# Substitutions in a minibinder against a bacterial transglutaminase-like protein

The target is a bacterial transglutaminase-like domain-containing protein.

Target sequence: MPADSPGSPKKALLATLREQAQARGILTPDAGLSADRVFSLVRDMDYQRASSREPEATIKEWRGTCSGKHYLLKALFEEIGYQVKLVMCPHWFTDENTGGFPDDLKALLAGGPVPDVHTFLMIDTGESWTQVDATWPLWAGPLGLTVNQRFQPGVDMELACEPEEFLEVPAGEDPQKFKERLIKSFCGSNSSTRERFIQEMANWLTRQAPAPDP

Starting binder: MLTEEERALFRRYYREILGEEFPPLTEEELMQDPGVQAVIKAAKNSELKEKSKRKLRAAIERAARFPRS

This is the structural model for those sequences.
């Protein structure tokens, strides 16, 4: 690190990300933190709930679901200098779109499709908005999940879901409160089924995850 | 640019997914959108019609909500 800038004693999230990735053996001491590297590090965090959705908890515990990962990635991209919007999309897990899921997880669809609300990003790259989705770790591609190889300004990523609609989180609103309202309105009486399905999916992916690279 | 075959595919799928709340953009504006074009070009070679229609709906939503200029 160069000498600290005057008037900025607080540790930036990018610096915390670098330190945690180095401590975990994921990032070598000499590696730079390009926007693509930042995307890749967050994308490859475990898909599992952390103790909270706050960016610091996600980094410290190196895990998050779509909300935790994208709240963190928004903050990191803003430190890089991009303008970022959180976007949420209601969607359904269906028997058709979960073909690669294990039988015990698909059994939860026996009563019908399971509703969910997905979170992803749109970033302003100066010419156009770029669609960004860091939900699934790269290793999960062979399981049939939609994974994105790299971040490149101006090149839209594929979304981790088949959205019903796009709902931008209003500026200044707590994104998790906004998401909870959407879950209530879209999922209704199926909210507990949603919660169980997401938790079982996270557990499945945790069991499938490769051993950490020493 | 879409070919005449691809424009016809767009119109057929658009008609099949048409919702009453859509769109602020015309069909011609949508057919000029790079995301819509990409979905239609991929749809030509796909046997998964319903998946292609869902991708088209997402591309239309993205185009309508997030201007490219």
């Amino acid at each position: 690190m160069p000498a600290d800038s005057p008037g900025s004693p607080k540790k930036a999230l990018l610096a915390t990300l670098r330190e945690q990735a180095q401590a975990r053996g994921i990032l070598t001491p000499d590696a730079g933190l390009s926007a693509d590297r930042v995307f890749s590090l967050v994308r490859d965090m475990d898909y599992q709930r952390a103790s909270s959705r706050e960016p610091e908890a996600t980094i410290k515990e190196w895990r998050g679901t779509c909300s935790g990962k994208h709240y963190l990635l928004k903050a990191l991209f803003e430190e890089i200098g991009y303008q970022v919007k959180l976007v949420m999309c209601p969607h359904w897990f269906t028997d058709e779109n979960t073909g690669g899921f294990p039988d015990d997880l698909k059994a939860l669809l026996a009563g019908g499709p399971v509703p969910d609300v997905h979170t992803f990003l749109m970033i302003d790259t100066g010419e156009s908005w770029t669609q960004v989705d860091a939900t699934w770790p790269l290793w999960a591609g062979p399981l049939g999940l939609t994974v994105n190889q790299r971040f490149q300004p101006g090149v839209d990523m594929e979304l981790a879901c088949e959205p019903e609609e796009f709902l931008e989180v209003p500026a200044g609103e707590d994104p998790q409160k906004f998401k909870e309202r959407l879950i209530k309105s879209f999922c209704g009486s199926n909210s507990s089924t949603r919660e169980r399905f997401i938790q079982e999916m996270a557990n499945w992916l945790t069991r499938q995850a490769p051993a950490p690279d020493p | 640019m879409l070919t005449e075959e691809e424009r016809a595919l767009f119109r057929r799928y658009y008609r099949e997914i048409l919702g009453e709340e859509f769109p602020p953009l015309t069909e011609e504006e949508l057919m000029q959108d790079p995301g819509v074009q990409a979905v239609i070009k991929a749809a030509k070679n796909s046997e998964l019609k319903e998946k292609s229609k869902r991708k088209l709906r997402a591309a239309i939503e993205r185009a309508a909500r997030f201007p490219r200029s």

All structures and outcomes described here are computed predictions, and none has been checked by experiment.

## Step 1. Position 62

Changing arginine 62 to valine, in the binder's fourth helix, is expected to hurt. Neither version can be placed reliably on the target, so contacts offer no explanation. The starting design remains the baseline, the best design so far.

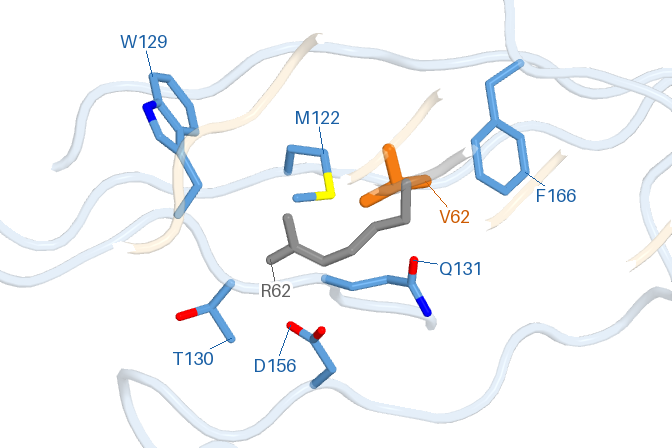
Arginine 62 (gray) to valine (orange), with target residues including Met122, Gln131 and Asp156 in blue. Only one of the repeated predictions is pictured each time, with dashes for its possible hydrogen bonds; some don't hold up in repeat predictions, and the text doesn't count them.

## Step 2. Position 61

Glutamate 61 to methionine, in the same helix, scores about level with the baseline. Replacing the charge with a flexible nonpolar chain leaves the binding mode unresolved, and the substitution is not kept.

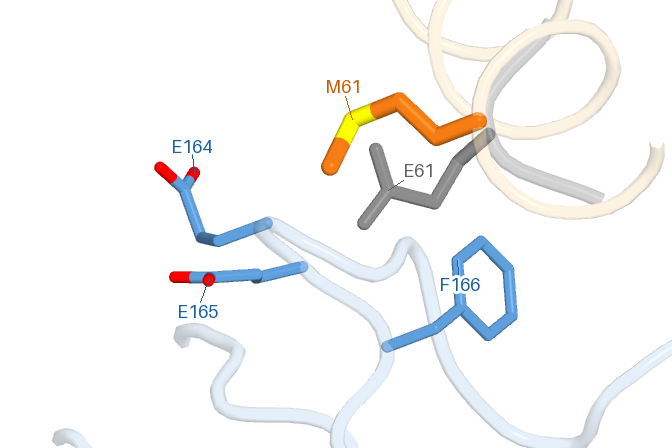
Glutamate 61 to methionine, beside target Glu164, Glu165 and Phe166.

## Step 3. Position 65

Arginine 65 to glutamine, also in helix 4, scores below the baseline and is dropped. The lost positive charge may matter, but there is no dependable complex in which to check.

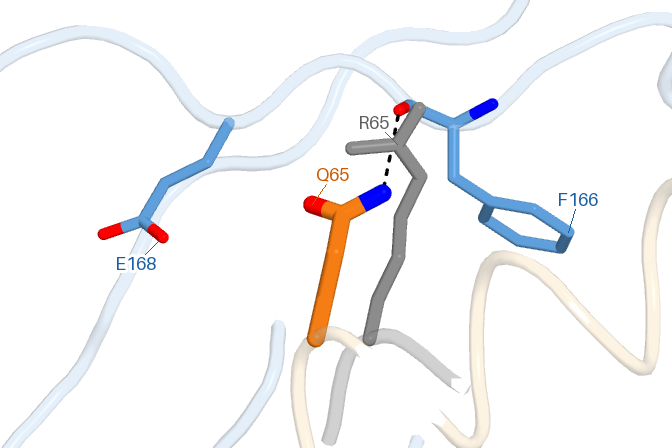
Arginine 65 to glutamine, with target Phe166 and Glu168.

## Step 4. Position 65

Reversing the charge, arginine 65 to glutamate, is expected to hurt too. The binder's placement is still uncertain, and arginine stays, preferred to both a neutral and an acidic replacement.

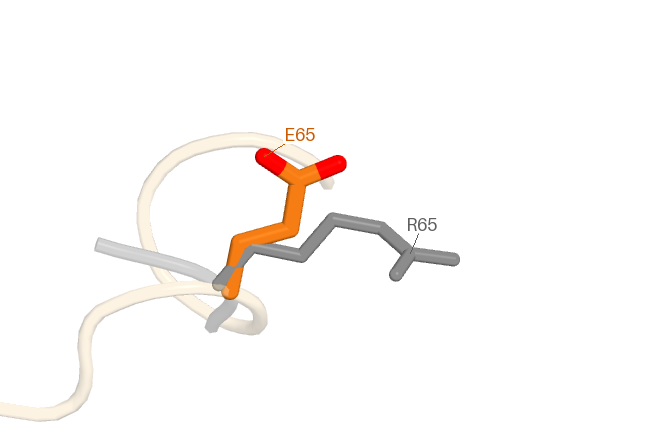
Arginine 65 to glutamate, with the old binder overlaid on the new pose and no target residue close enough to draw.

## Step 5. Position 67

Proline 67 to methionine, in the loop after helix 4, scores below the baseline. Proline is retained; its ring might usefully stiffen the binder's tail, though no reliable structure supports this.

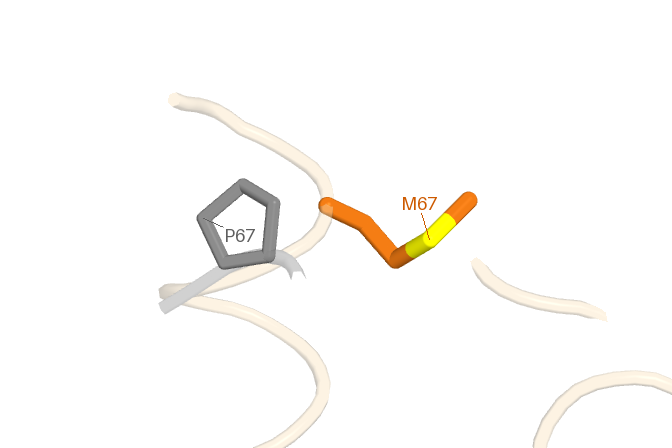
Proline 67 to methionine, with the old binder superposed on the new pose and no target residue within drawing range.

## Step 6. Positions 33 and 65

Together, aspartate 33 to glutamate, in a loop, and arginine 65 to glutamine are expected to hurt. Neither is kept, and the binding mode stays undefined. The glutamine is unfavorable alone, so the loop substitution need not be at fault.

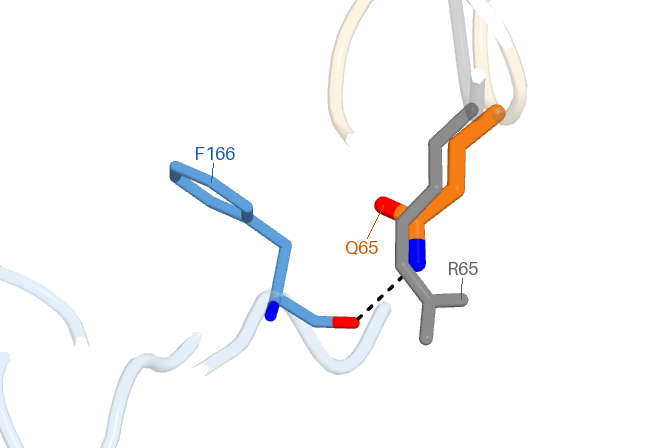
Arginine 65 to glutamine, near target Phe166.

## Step 7. Position 61

Glutamate 61 to leucine scores above the baseline and is carried forward. The binder now takes up a well-defined position, with Leu61 against target Phe166. An aromatic ring plausibly suits a hydrocarbon neighbor better than a carboxylate. Since nonpolar methionine brings no gain here, leucine's branched, less flexible shape probably matters as well.

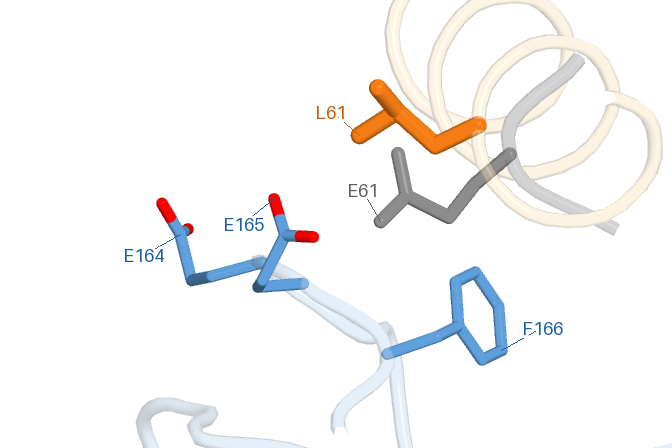
Glutamate 61 to leucine, beside target Glu164, Glu165 and Phe166.

## Step 8. Position 68

Arginine 68 to lysine, in the binder's tail, is expected to make little difference. Arginine forms a salt bridge with target Asp156, whereas lysine only grazes target Glu127 and Ser128. This bridge therefore appears dispensable, although the baseline keeps Arg68.

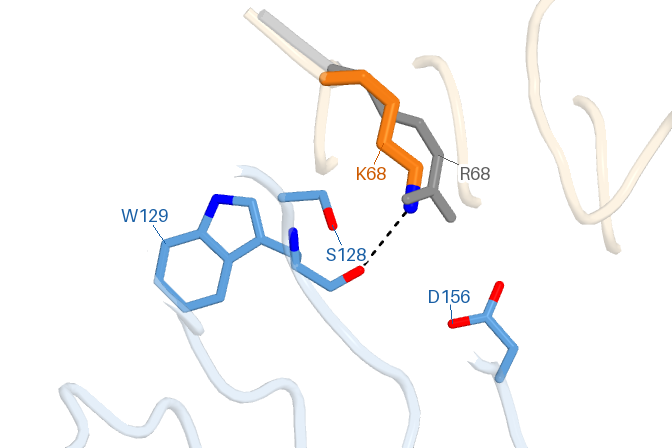
Arginine 68 to lysine, with target Ser128, Trp129 and Asp156.

## Step 9. Position 62

Arginine 62 to tyrosine scores far below the baseline and is rejected. Arginine forms a salt bridge to target Asp156, hydrogen-bonds to target Gln131 and rests against target Phe166. Tyrosine offers a ring and a hydroxyl but no positive charge, which may be why the variant loses its defined placement.

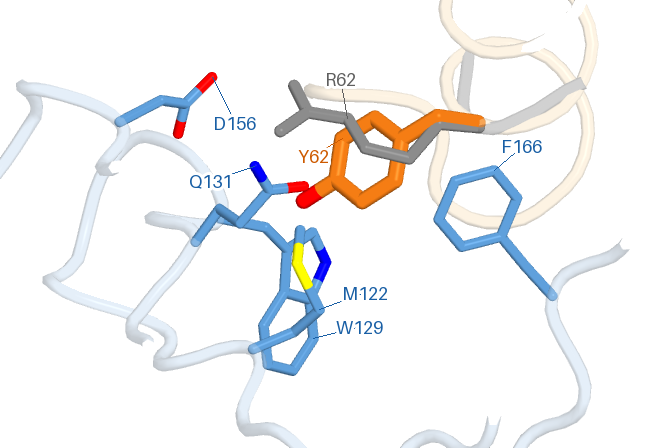
Arginine 62 to tyrosine, overlaid on the earlier pose among target residues including Gln131, Asp156 and Phe166.

## Step 10. Position 65

Changing arginine 65 to methionine is expected to hurt. Arginine pairs with target Glu165 and hydrogen-bonds to the backbone of target Phe166; methionine instead lies along the target's Phe166, Leu167 and Glu168. Packing apparently cannot replace the polar interactions on this acidic stretch, and Arg65 stays.

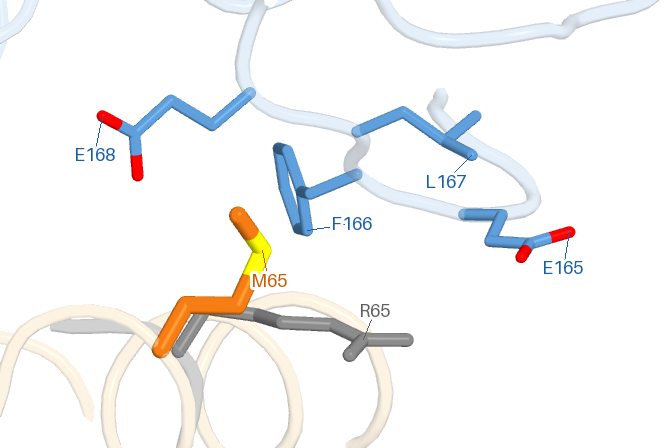
Arginine 65 to methionine, along target Glu165 through Glu168.

## Step 11. Position 66

Phenylalanine 66 to alanine, just past helix 4, is expected to hurt greatly. The baseline's ring sits against target Val87, Met122 and Trp129, a hydrophobic patch on the strands. A methyl group is presumably too small to cover it, and the variant has no dependable binding mode. Phe66 is retained.

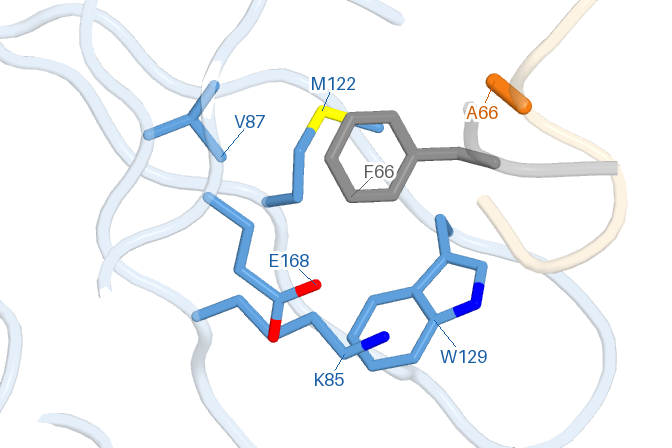
Phenylalanine 66 to alanine, overlaid on the earlier pose near target residues including Val87, Met122 and Trp129.

## Step 12. Position 62

With arginine 62 to serine, the design scores far below the baseline and is discarded. Arginine's contacts with target Gln131, Asp156 and Phe166 give way to an uncertain placement. Valine, tyrosine and serine all fall short, suggesting that this position needs both reach and positive charge.

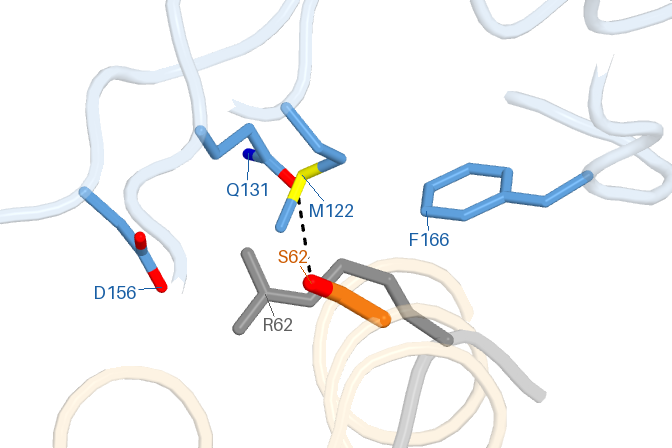
Arginine 62 to serine, with target Met122, Gln131, Asp156 and Phe166.

## Step 13. Positions 24 and 57

Proline 24 to glycine, in a loop, and arginine 57 to histidine, in helix 4, are jointly expected to help. Both enter the baseline. Position 24 makes no lasting target contact in either form, while histidine, like arginine, hydrogen-bonds to the backbone of target Glu164. Binder Leu61 gains contact with target Pro163, perhaps reflecting a closer fit of the helix. This step alone cannot apportion the credit.

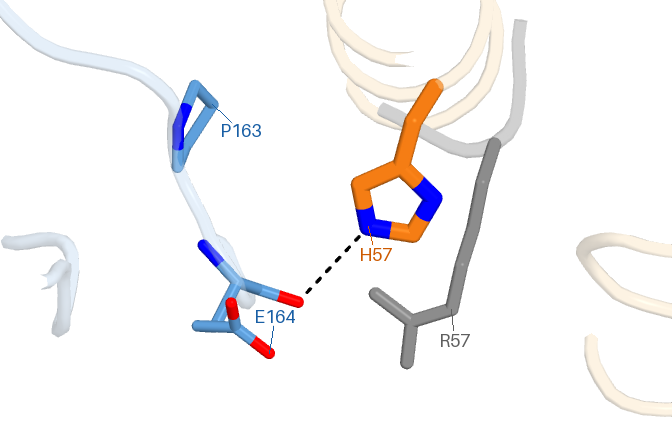
Arginine 57 to histidine, beside target Pro163 and Glu164.

## Step 14. Position 69

Serine 69 to valine, at the binder's C-terminus, scores about the same as the baseline and is not adopted. Serine has no persistent partner and valine merely brushes target Glu127, consistent with a position at the margin of the interface.

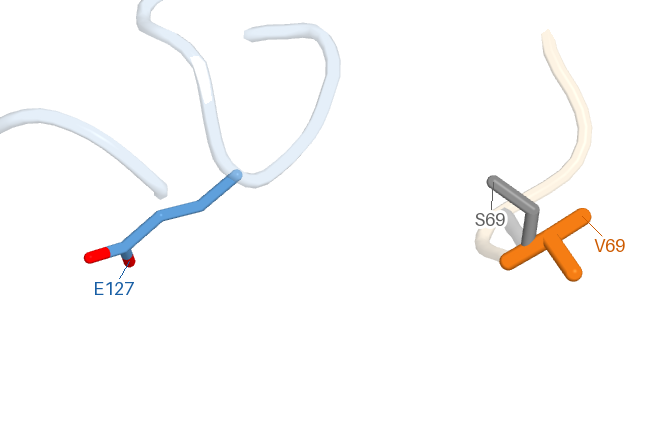
Serine 69 to valine, near target Glu127.

## Step 15. Position 18

Leucine 18 to glycine, in a binder loop, scores above the baseline and is kept. Neither residue holds a contact with the target, so the interface does not explain the gain. Glycine permits backbone angles that other residues disfavor and might ease the loop's conformation.

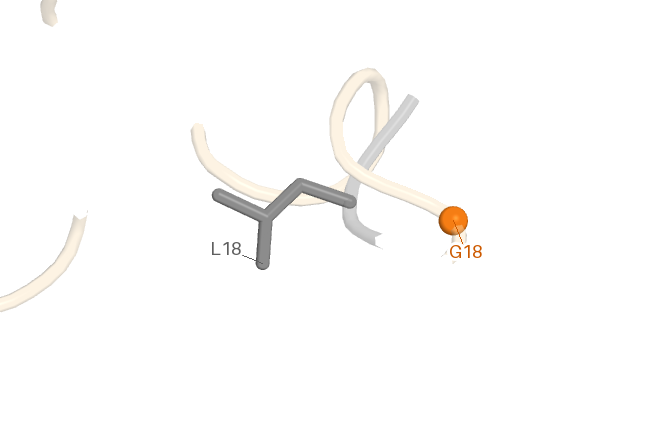
Leucine 18 to glycine, with no target residue close enough to draw.

## Step 16. Positions 65 and 66

Combining arginine 65 to valine with phenylalanine 66 to arginine is expected to hurt severely. In the baseline, Arg65 pairs with target Glu165 and leans on target Phe166, while binder Phe66 covers the hydrophobic patch. The variant cannot be placed reliably and is dropped. Removing a charge beside an acid and adding one over a nonpolar surface could each contribute.

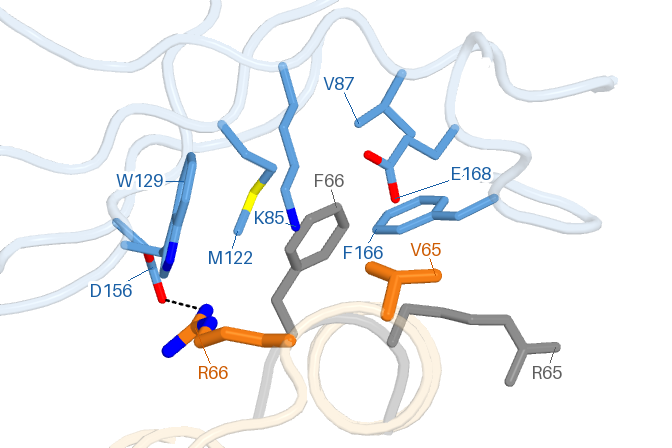
Arginine 65 to valine and phenylalanine 66 to arginine, with target residues including Val87, Met122, Trp129 and Phe166.

## Step 17. Position 57

Returning histidine 57 to arginine scores below the baseline. The hydrogen bond moves from the backbone of target Glu164 to that of Pro163. Binder Arg62 trades its packing against target Met122 and Gln131 for target Phe166, and binder Arg65 gains a hydrogen bond to the Phe166 backbone. Histidine stays: isolated here, it is favored in this background, possibly because it lets Arg62 sit against the target's strands.

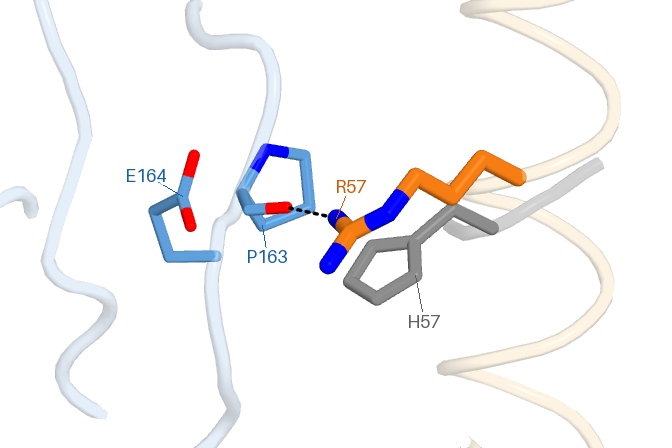
Histidine 57 to arginine, beside target Pro163 and Glu164.

## Step 18. Position 12

Arginine 12 to glutamate, in helix 1, is expected neither to help nor to hurt. Neither side chain engages the target consistently, which probably explains why charge reversal is tolerated. The baseline is unchanged.

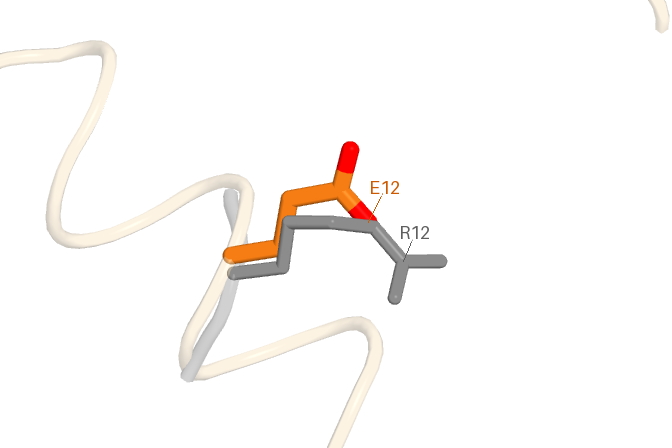
Arginine 12 to glutamate, with no target residue within drawing range.

## The resulting design

The best design comes from step 15 and scores far above the start, with a confidently predicted interface. It carries leucine 18 to glycine, proline 24 to glycine, arginine 57 to histidine and glutamate 61 to leucine.

Final binder: MLTEEERALFRRYYREIGGEEFPGLTEEELMQDPGVQAVIKAAKNSELKEKSKRKLHAAILRAARFPRS

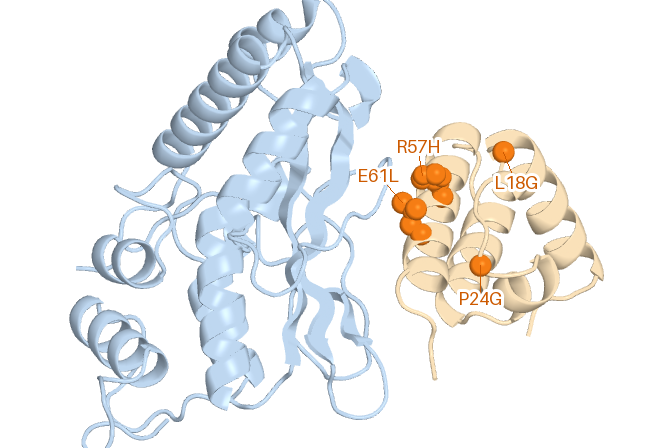
The final complex, with the target pale blue, the binder pale orange and side chains that differ from the start as orange spheres.

## What the target wants from a binder

The predictions favor an interface built on helix 4 and the following loop, with positive charges facing the target's acids. Binder Arg62 pairs with target Asp156, lies against target Met122 and Gln131, and hydrogen-bonds to the target's Trp129 backbone. Binder Arg65 pairs with target Glu165. Further salt bridges, never varied here, join binder Arg54 to target Glu96 and Glu162, and binder Lys55 to target Glu158. Binder position 68 tolerates lysine.

The favored nonpolar contacts are a large ring at binder position 66, over target Val87, Met122 and Trp129, and leucine at 61, against target Pro163, Glu165 and Phe166. Binder Ala58, also unvaried, meets target Pro163. Histidine is preferred to arginine at binder position 57, as is glycine to leucine at 18, away from the interface.

The predictions argue against replacing the binder's Arg62 or Arg65, shrinking its Phe66 to alanine, or leaving glutamate at position 61.